# Nanobody edits against a Burkholderiales metal-sulfur cluster assembly factor

The target was a metal-sulfur cluster assembly factor from Burkholderiales.

Target sequence: MASNPVGEALVAQARERLRQVMDPELGVNIVDLGLVESLHASAEGLALRMTLTSAACPMAESLLDEVEASLQALLPAPLQLDIELVFDPPWTPARMSAAARAQLGWGESAP

Starting nanobody, numbered sequentially: QVQLQESGGGLVQPGGSLRLSCAASGSTFRILLIGWYRQVPGKERELVATIDRDGFPYFADSARGRFTISRGNAKNTVYLQMNNLKPEDTAVYYCWSLSRGSGIESTWGQGTQVTVSS

Every structure and outcome here came from computational prediction, not from a laboratory measurement.

## Trial 1: L33→Q

Following L33→Q, the binder was predicted to bind much less tightly than the starting design. In CDR1, L33 had rested against A9 and Q13 on a target helix. The glutamine variant could not be placed reliably, perhaps because a polar amide suited this close contact poorly.

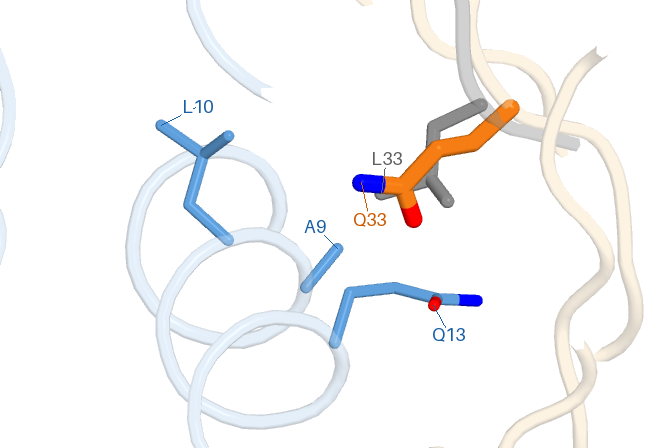
L33→Q near target A9, L10 and Q13, with the old side chain gray, the new one orange and target residues blue. These views use one predicted model apiece and draw its polar contacts as dashes; the text counts only contacts that most of the models share.

## Trial 2: D52→N + Y58→W

With D52→N + Y58→W, binding was expected to decrease sharply. In CDR2, D52 had hydrogen-bonded to target Q13 and formed a salt bridge with R17, while Y58 lay along target A12, Q13 and E16. One edit removed a charge and the other enlarged a ring, but without a dependable model of the complex their effects could not be separated.

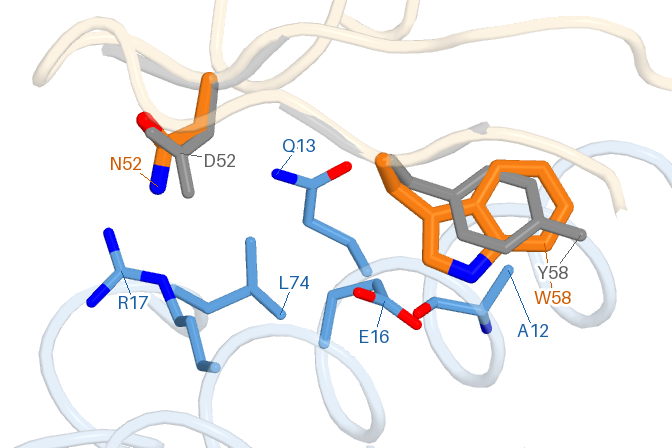
D52→N + Y58→W laid onto the earlier design's pose, near target A12, Q13, E16, R17 and L74.

## Trial 3: L33→N

The L33→N variant showed greatly reduced predicted binding. As with glutamine, no convincing binding arrangement emerged. The failure of both amides suggested that leucine's nonpolar surface mattered against target A9 and Q13.

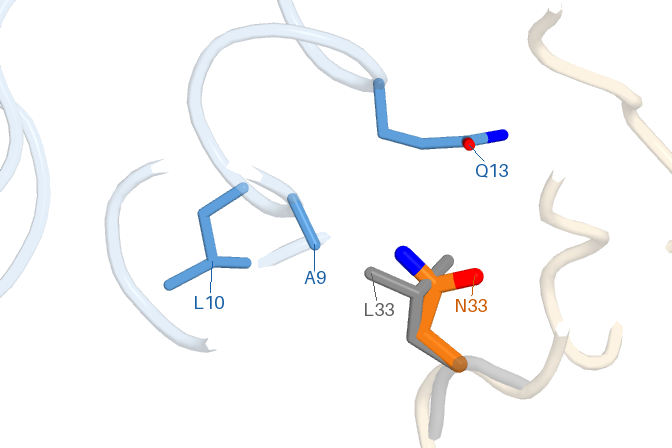
L33→N laid onto the earlier design's pose, near target A9, L10 and Q13.

## Trial 4: F56→P + L98→N

The modelled outcome of F56→P + L98→N was a strongly destabilized complex. F56 in CDR2 had covered target E16, R17 and Q20 and hydrogen-bonded to Q13 through its backbone. L98 in CDR3 had met target V6 and L10. Proline constrains the backbone and lacks its NH donor, while asparagine is a poor partner for hydrophobic residues. Either might have left the variant without a settled position.

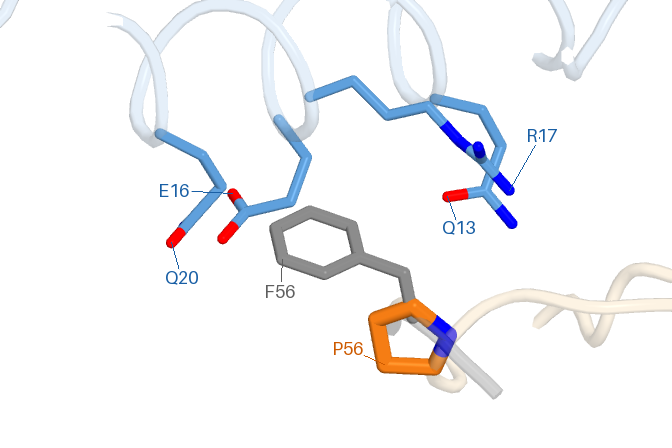
F56→P near target Q13, E16, R17 and Q20.

## Trial 5: G55→D

For G55→D, the prediction was that binding went up. Neither residue at this CDR2 position kept steady contact with the target, so contacts did not explain the gain. An effect on loop shape or charge was possible. The edit was kept, and this variant became the working design.

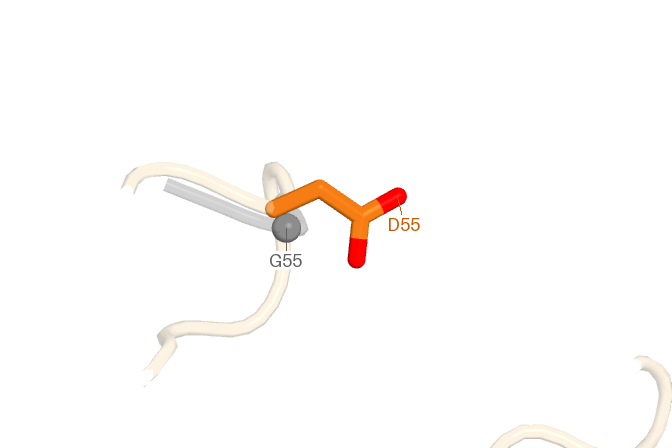
G55→D, with no target residue close enough to be drawn.

## Trial 6: T50→I + F56→Y

In the presence of T50→I + F56→Y, predicted binding appeared diminished. T50 in CDR2 and the backbone of F56 had both hydrogen-bonded to target Q13. The variant sat differently, with I50 against target A55 and F87, and Y56 against target F87, D88 and P90. Losing the threonine hydroxyl may have loosened the original arrangement, though neither edit was tested alone.

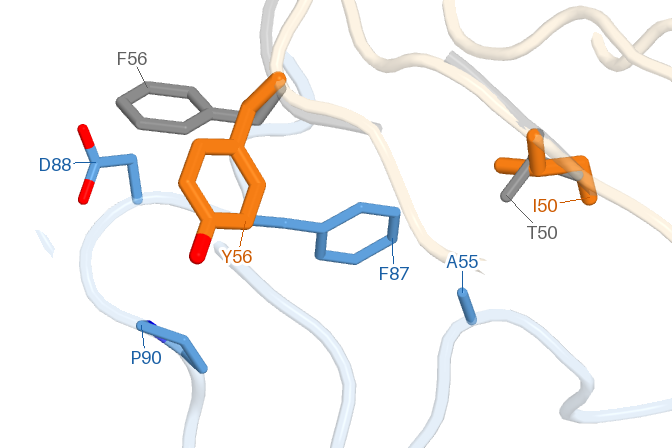
T50→I + F56→Y, with the old binder laid onto the new pose, near target A55, F87, D88 and P90.

## Trial 7: L32→F + R100→N

Following L32→F + R100→N, the binder was predicted to bind more tightly. In CDR1, L32 had touched target P76, and the larger F32 reached L79 as well. In CDR3, N100 retained arginine's hydrogen bond to the backbone of target A77 and also nestled against P76 and L79. Fuller coverage of this nonpolar loop plausibly outweighed the contact lost between binder L98 and target L10. Both edits joined the working design.

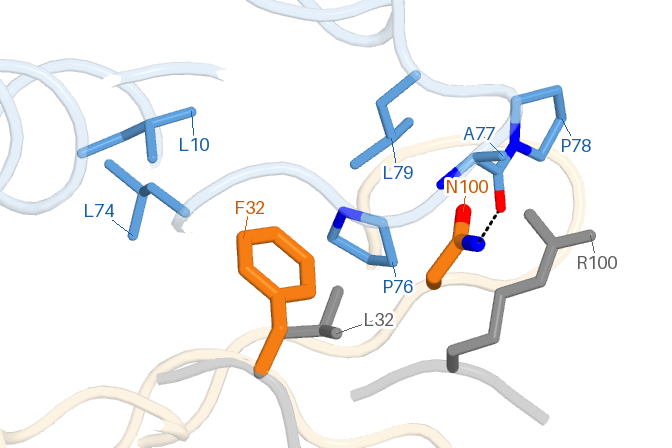
L32→F + R100→N, with the old binder laid onto the new pose, near target L10, L74, P76, A77, P78 and L79.

## Trial 8: D52→I + R53→V

With D52→I + R53→V, binding was expected to fall far below that of the working design. I52 still touched target Q13 and L74 but lost aspartate's hydrogen bond to Q13 and salt bridge with R17. Next to it in CDR2, V53 gave up arginine's contact with target P76. Binder T50 gained a backbone hydrogen bond to target Q13, while binder N100 left target L79. Removing polar partners at position 52 was a plausible, though not isolated, cause.

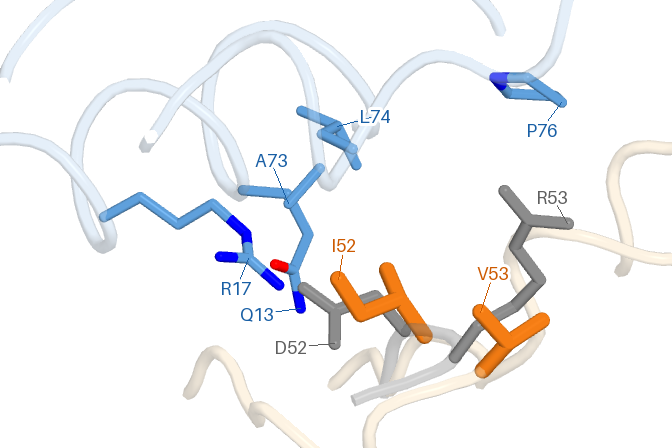
D52→I + R53→V near target Q13, R17, A73, L74 and P76.

## Trial 9: R30→S

The R30→S variant showed essentially unchanged predicted binding. This CDR1 position had no lasting target contact with either side chain. A new hydrogen bond from binder R53 to the backbone of target A73 brought no evident benefit, and the edit was not kept.

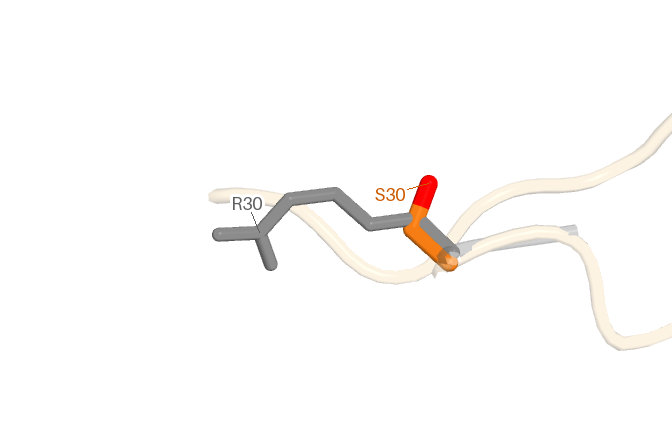
R30→S, with no target residue close enough to be drawn.

## Trial 10: F56→E + W96→I

The modelled outcome of F56→E + W96→I was a complex of about the same stability. E56 kept the backbone hydrogen bond to target Q13 and traded the ring's packing for a hydrogen bond to Q20. In CDR3, W96 had covered target P5 and A9, whereas I96 only grazed V6.

The salt bridge from binder R64 to target E16 also disappeared. Gains elsewhere, including binder F32 on target L75 and binder L98 on target L10, may have compensated. The working design stayed as it was.

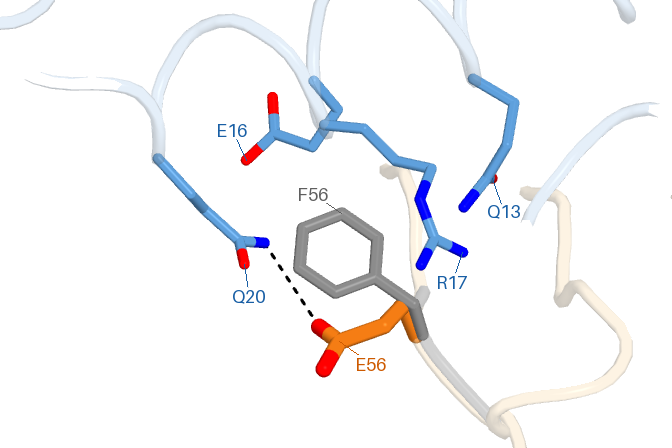
F56→E near target Q13, E16, R17 and Q20.

## Trial 11: L33→I

For L33→I, the prediction was that binding stayed flat. Isoleucine kept leucine's contacts with target A9 and Q13 and added L10 and L74. Other contacts shifted, with binder D52 losing its hydrogen bond to target Q13 and binder T50 gaining one through its backbone. A similarly sized hydrophobic residue seemed acceptable here but offered no advantage, and leucine stayed.

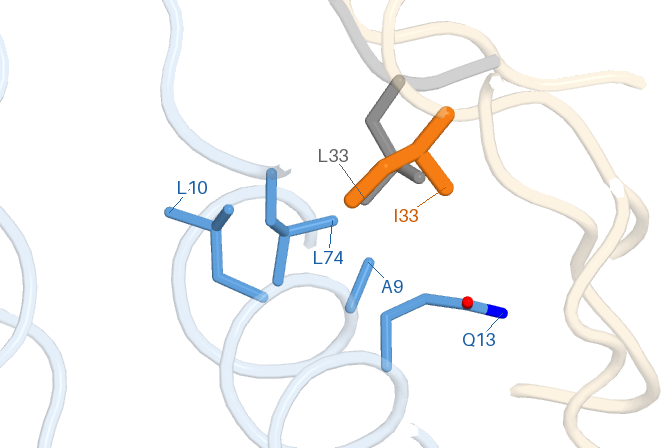
L33→I near target A9, L10, Q13 and L74.

## Trial 12: T50→L + S106→L

In the presence of T50→L + S106→L, predicted binding appeared weaker. L50 leaned on target A9 and Q13 but could not reproduce threonine's hydrogen bond to Q13. In CDR3, L106 pressed against target V6, which serine had only brushed. Binder F32, L47 and Y58 lost contact with target L79, A9 and Q13, respectively. Together with trial 6, this hinted that the hydroxyl at position 50 was worth more than added bulk.

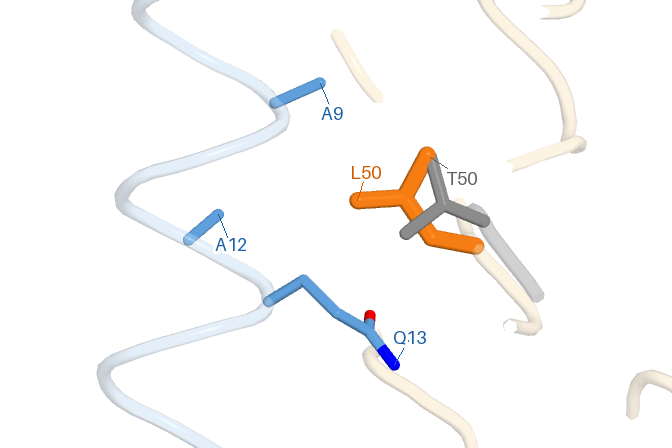
T50→L near target A9, A12 and Q13.

## Trial 13: R53→Y + Y58→R

Following R53→Y + Y58→R, the binder was predicted to bind far less tightly. R53 had touched target P76, and Y58 had spanned target A12, Q13 and E16. Exchanging a flat ring for a flexible, charged chain may have cost packing along the helix, but the variant's placement was too uncertain to assign a cause.

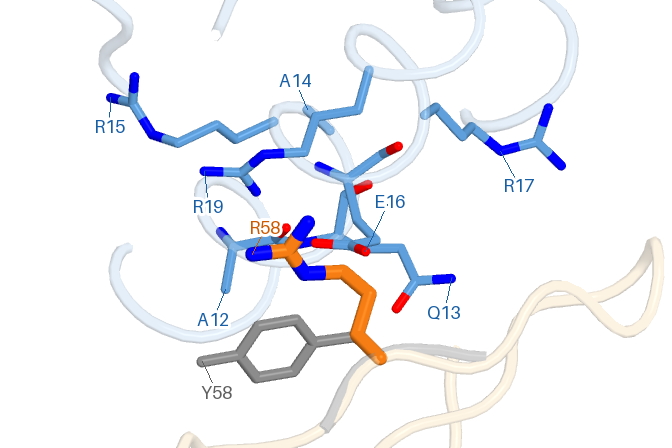
Y58→R laid onto the earlier design's pose, near target A12, Q13, A14, R15, E16, R17 and R19.

## Trial 14: G103→Y

With G103→Y, binding was expected to stay level with the working design. This CDR3 glycine had only skimmed target A43, and tyrosine found no steady partner. Nearby, contacts with target L10 and L75 were gained while those with L79 and V6 were lost. The edit was not retained.

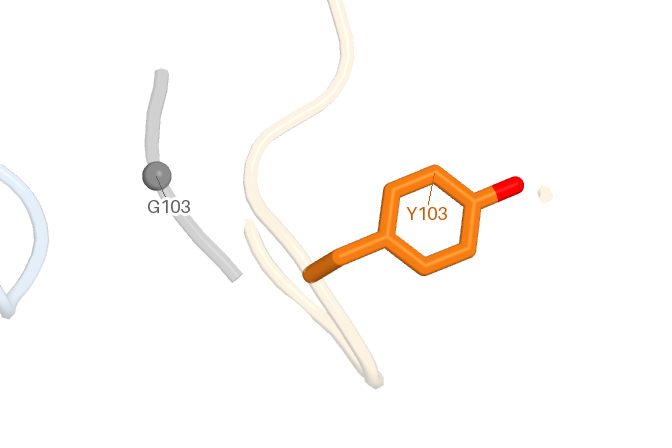
G103→Y, with the old binder laid onto the new pose and no target residue close enough to be drawn.

## Trial 15: R53→F + F56→Y

The R53→F + F56→Y variant showed reduced predicted binding. F53 lost arginine's contact with target P76. Y56 still engaged target Q13, R17 and Q20 but no longer lay against E16, and binder Y58 slipped off target Q13. New contacts elsewhere with target L10 and P76 apparently did not make up the difference. Each edit to R53 had accompanied a decline, though always alongside another edit.

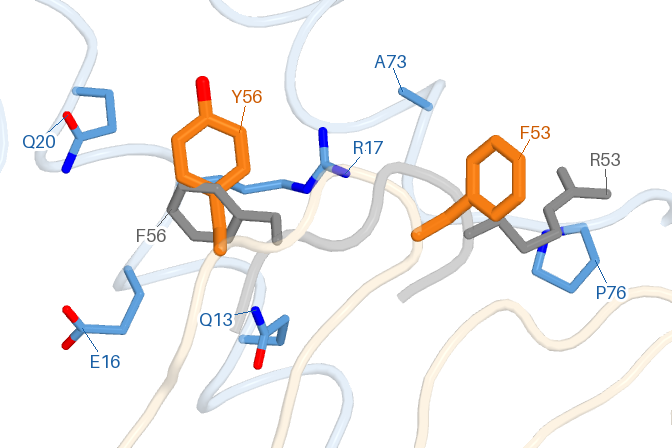
R53→F + F56→Y near target Q13, E16, R17, Q20, A73 and P76.

## Trial 16: L33→Q + S106→I

The modelled outcome of L33→Q + S106→I was a less stable complex. Unlike in trial 1, glutamine could be placed: it kept leucine's contacts and hydrogen-bonded to target Q13 and the backbone of A9. I106 made firmer contact with target V6 than serine had, but binder I104 left V6 and binder R64 lost its salt bridge to target E16. The new hydrogen bonds may not have repaid the cost of taking an amide out of water, consistent with the earlier polar edits at 33.

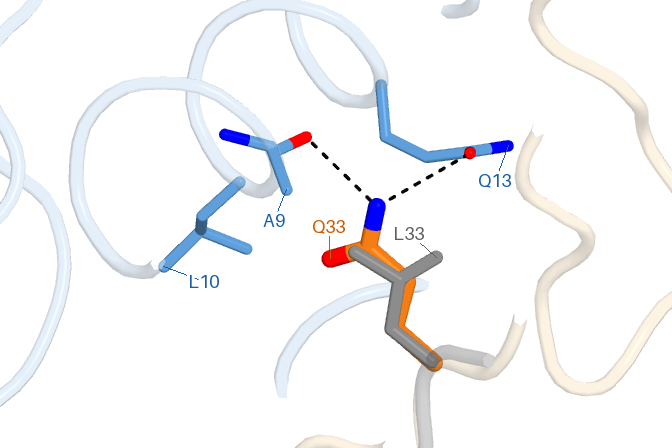
L33→Q near target A9, L10 and Q13.

## Trial 17: L33→I + P57→A

For L33→I + P57→A, the prediction was little change in binding. I33 again extended leucine's reach to target L10 and L74. In CDR2, A57 remained at the fringe of target Q13 and E16, as proline had. The match with trial 11 suggested that the proline contributed little, and neither edit was adopted.

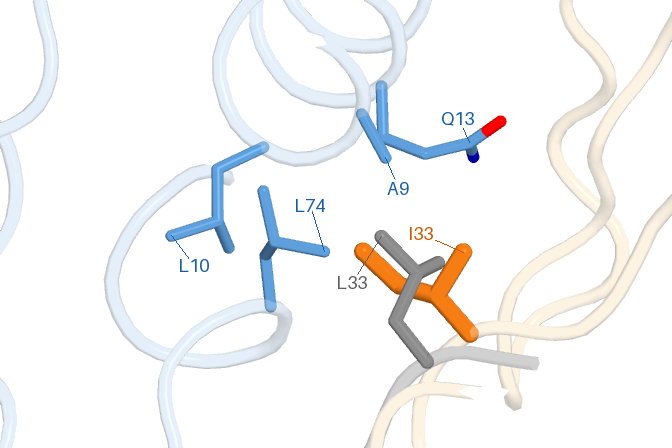
L33→I near target A9, L10, Q13 and L74.

## Trial 18: D52→H + Y58→F

In the presence of D52→H + Y58→F, predicted binding appeared enhanced. H52 gave up aspartate's contacts with target Q13 and replaced the R17 salt bridge with a hydrogen bond. It still lay against target L74 and now hydrogen-bonded to that residue's backbone. F58 stayed on target A12 and Q13 but left E16. Binder L98 regained target L10, while binder F32 and N100 lost target L79.

Histidine can both donate and accept hydrogen bonds, which may have suited a spot between an arginine and an exposed backbone. A negative charge was evidently unnecessary there. The pair shared the credit and entered the working design.

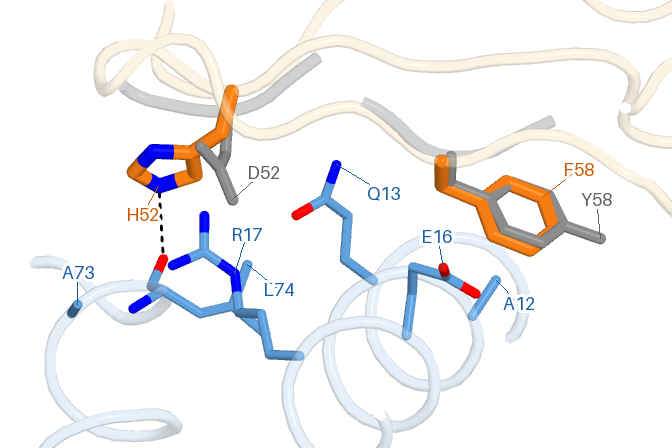
D52→H + Y58→F near target A12, Q13, E16, R17, A73 and L74.

## Trial 19: L33→I + H52→F

Following L33→I + H52→F, the binder was predicted to bind much less tightly. F52 lay against target R17 and L74 but could form neither of histidine's hydrogen bonds. I33 made only glancing contact with target A9, L10, Q13 and L74. Because L33→I had been neutral earlier, the loss of histidine's polar atoms was the likelier cause, although the background had changed.

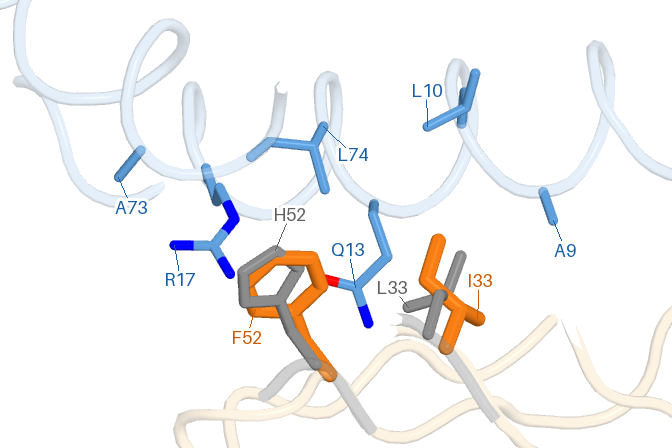
L33→I + H52→F near target A9, L10, Q13, R17, A73 and L74.

## The best design

The best design came from trial 18 and carried L32→F + D52→H + G55→D + Y58→F + R100→N. Its interface was modelled with confidence, and its predicted binding was far better than the starting design's.

Final sequence: QVQLQESGGGLVQPGGSLRLSCAASGSTFRIFLIGWYRQVPGKERELVATIHRDDFPFFADSARGRFTISRGNAKNTVYLQMNNLKPEDTAVYYCWSLSNGSGIESTWGQGTQVTVSS

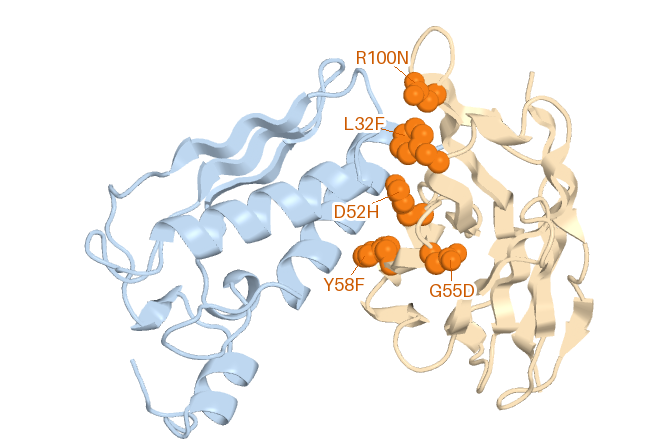
The final complex, with the target pale blue, the binder pale orange and side chains that differ from the start as orange spheres.

## What this target wants from a binder

The predictions favor a binder that covers the target helix from P5 to Q20 and reaches across to L74 through L79. At the helix's nonpolar start, binder Y37, W96, L98 and W108 covered target P5, V6, A9 and L10 between them. Binder position 33, facing target A9 and Q13, preferred leucine or isoleucine to an amide.

Farther along, the predictions favor hydrogen bonding to target Q13 from binder T50 and the backbone of residue 56, with a modest aromatic ring at binder position 58. Binder D54 and R64 supplied salt bridges to target R17 and E16. Binder position 52 did best as histidine, linking target R17 to the backbone of L74, in combination with F58. At the target's P76 and A77, the favored binder pair was F32 for nonpolar contact and N100 for a hydrogen bond to the backbone. Binder D55 helped for reasons the contacts did not reveal.

The predictions argue against amides at binder position 33 and purely hydrophobic side chains at 50 or 52. More tentatively, since these edits came only in pairs, they discourage replacing R53, proline or tyrosine at 56, tryptophan or arginine at 58, asparagine at 98 and added bulk at 106. Extra contacts alone did not reliably improve predicted binding.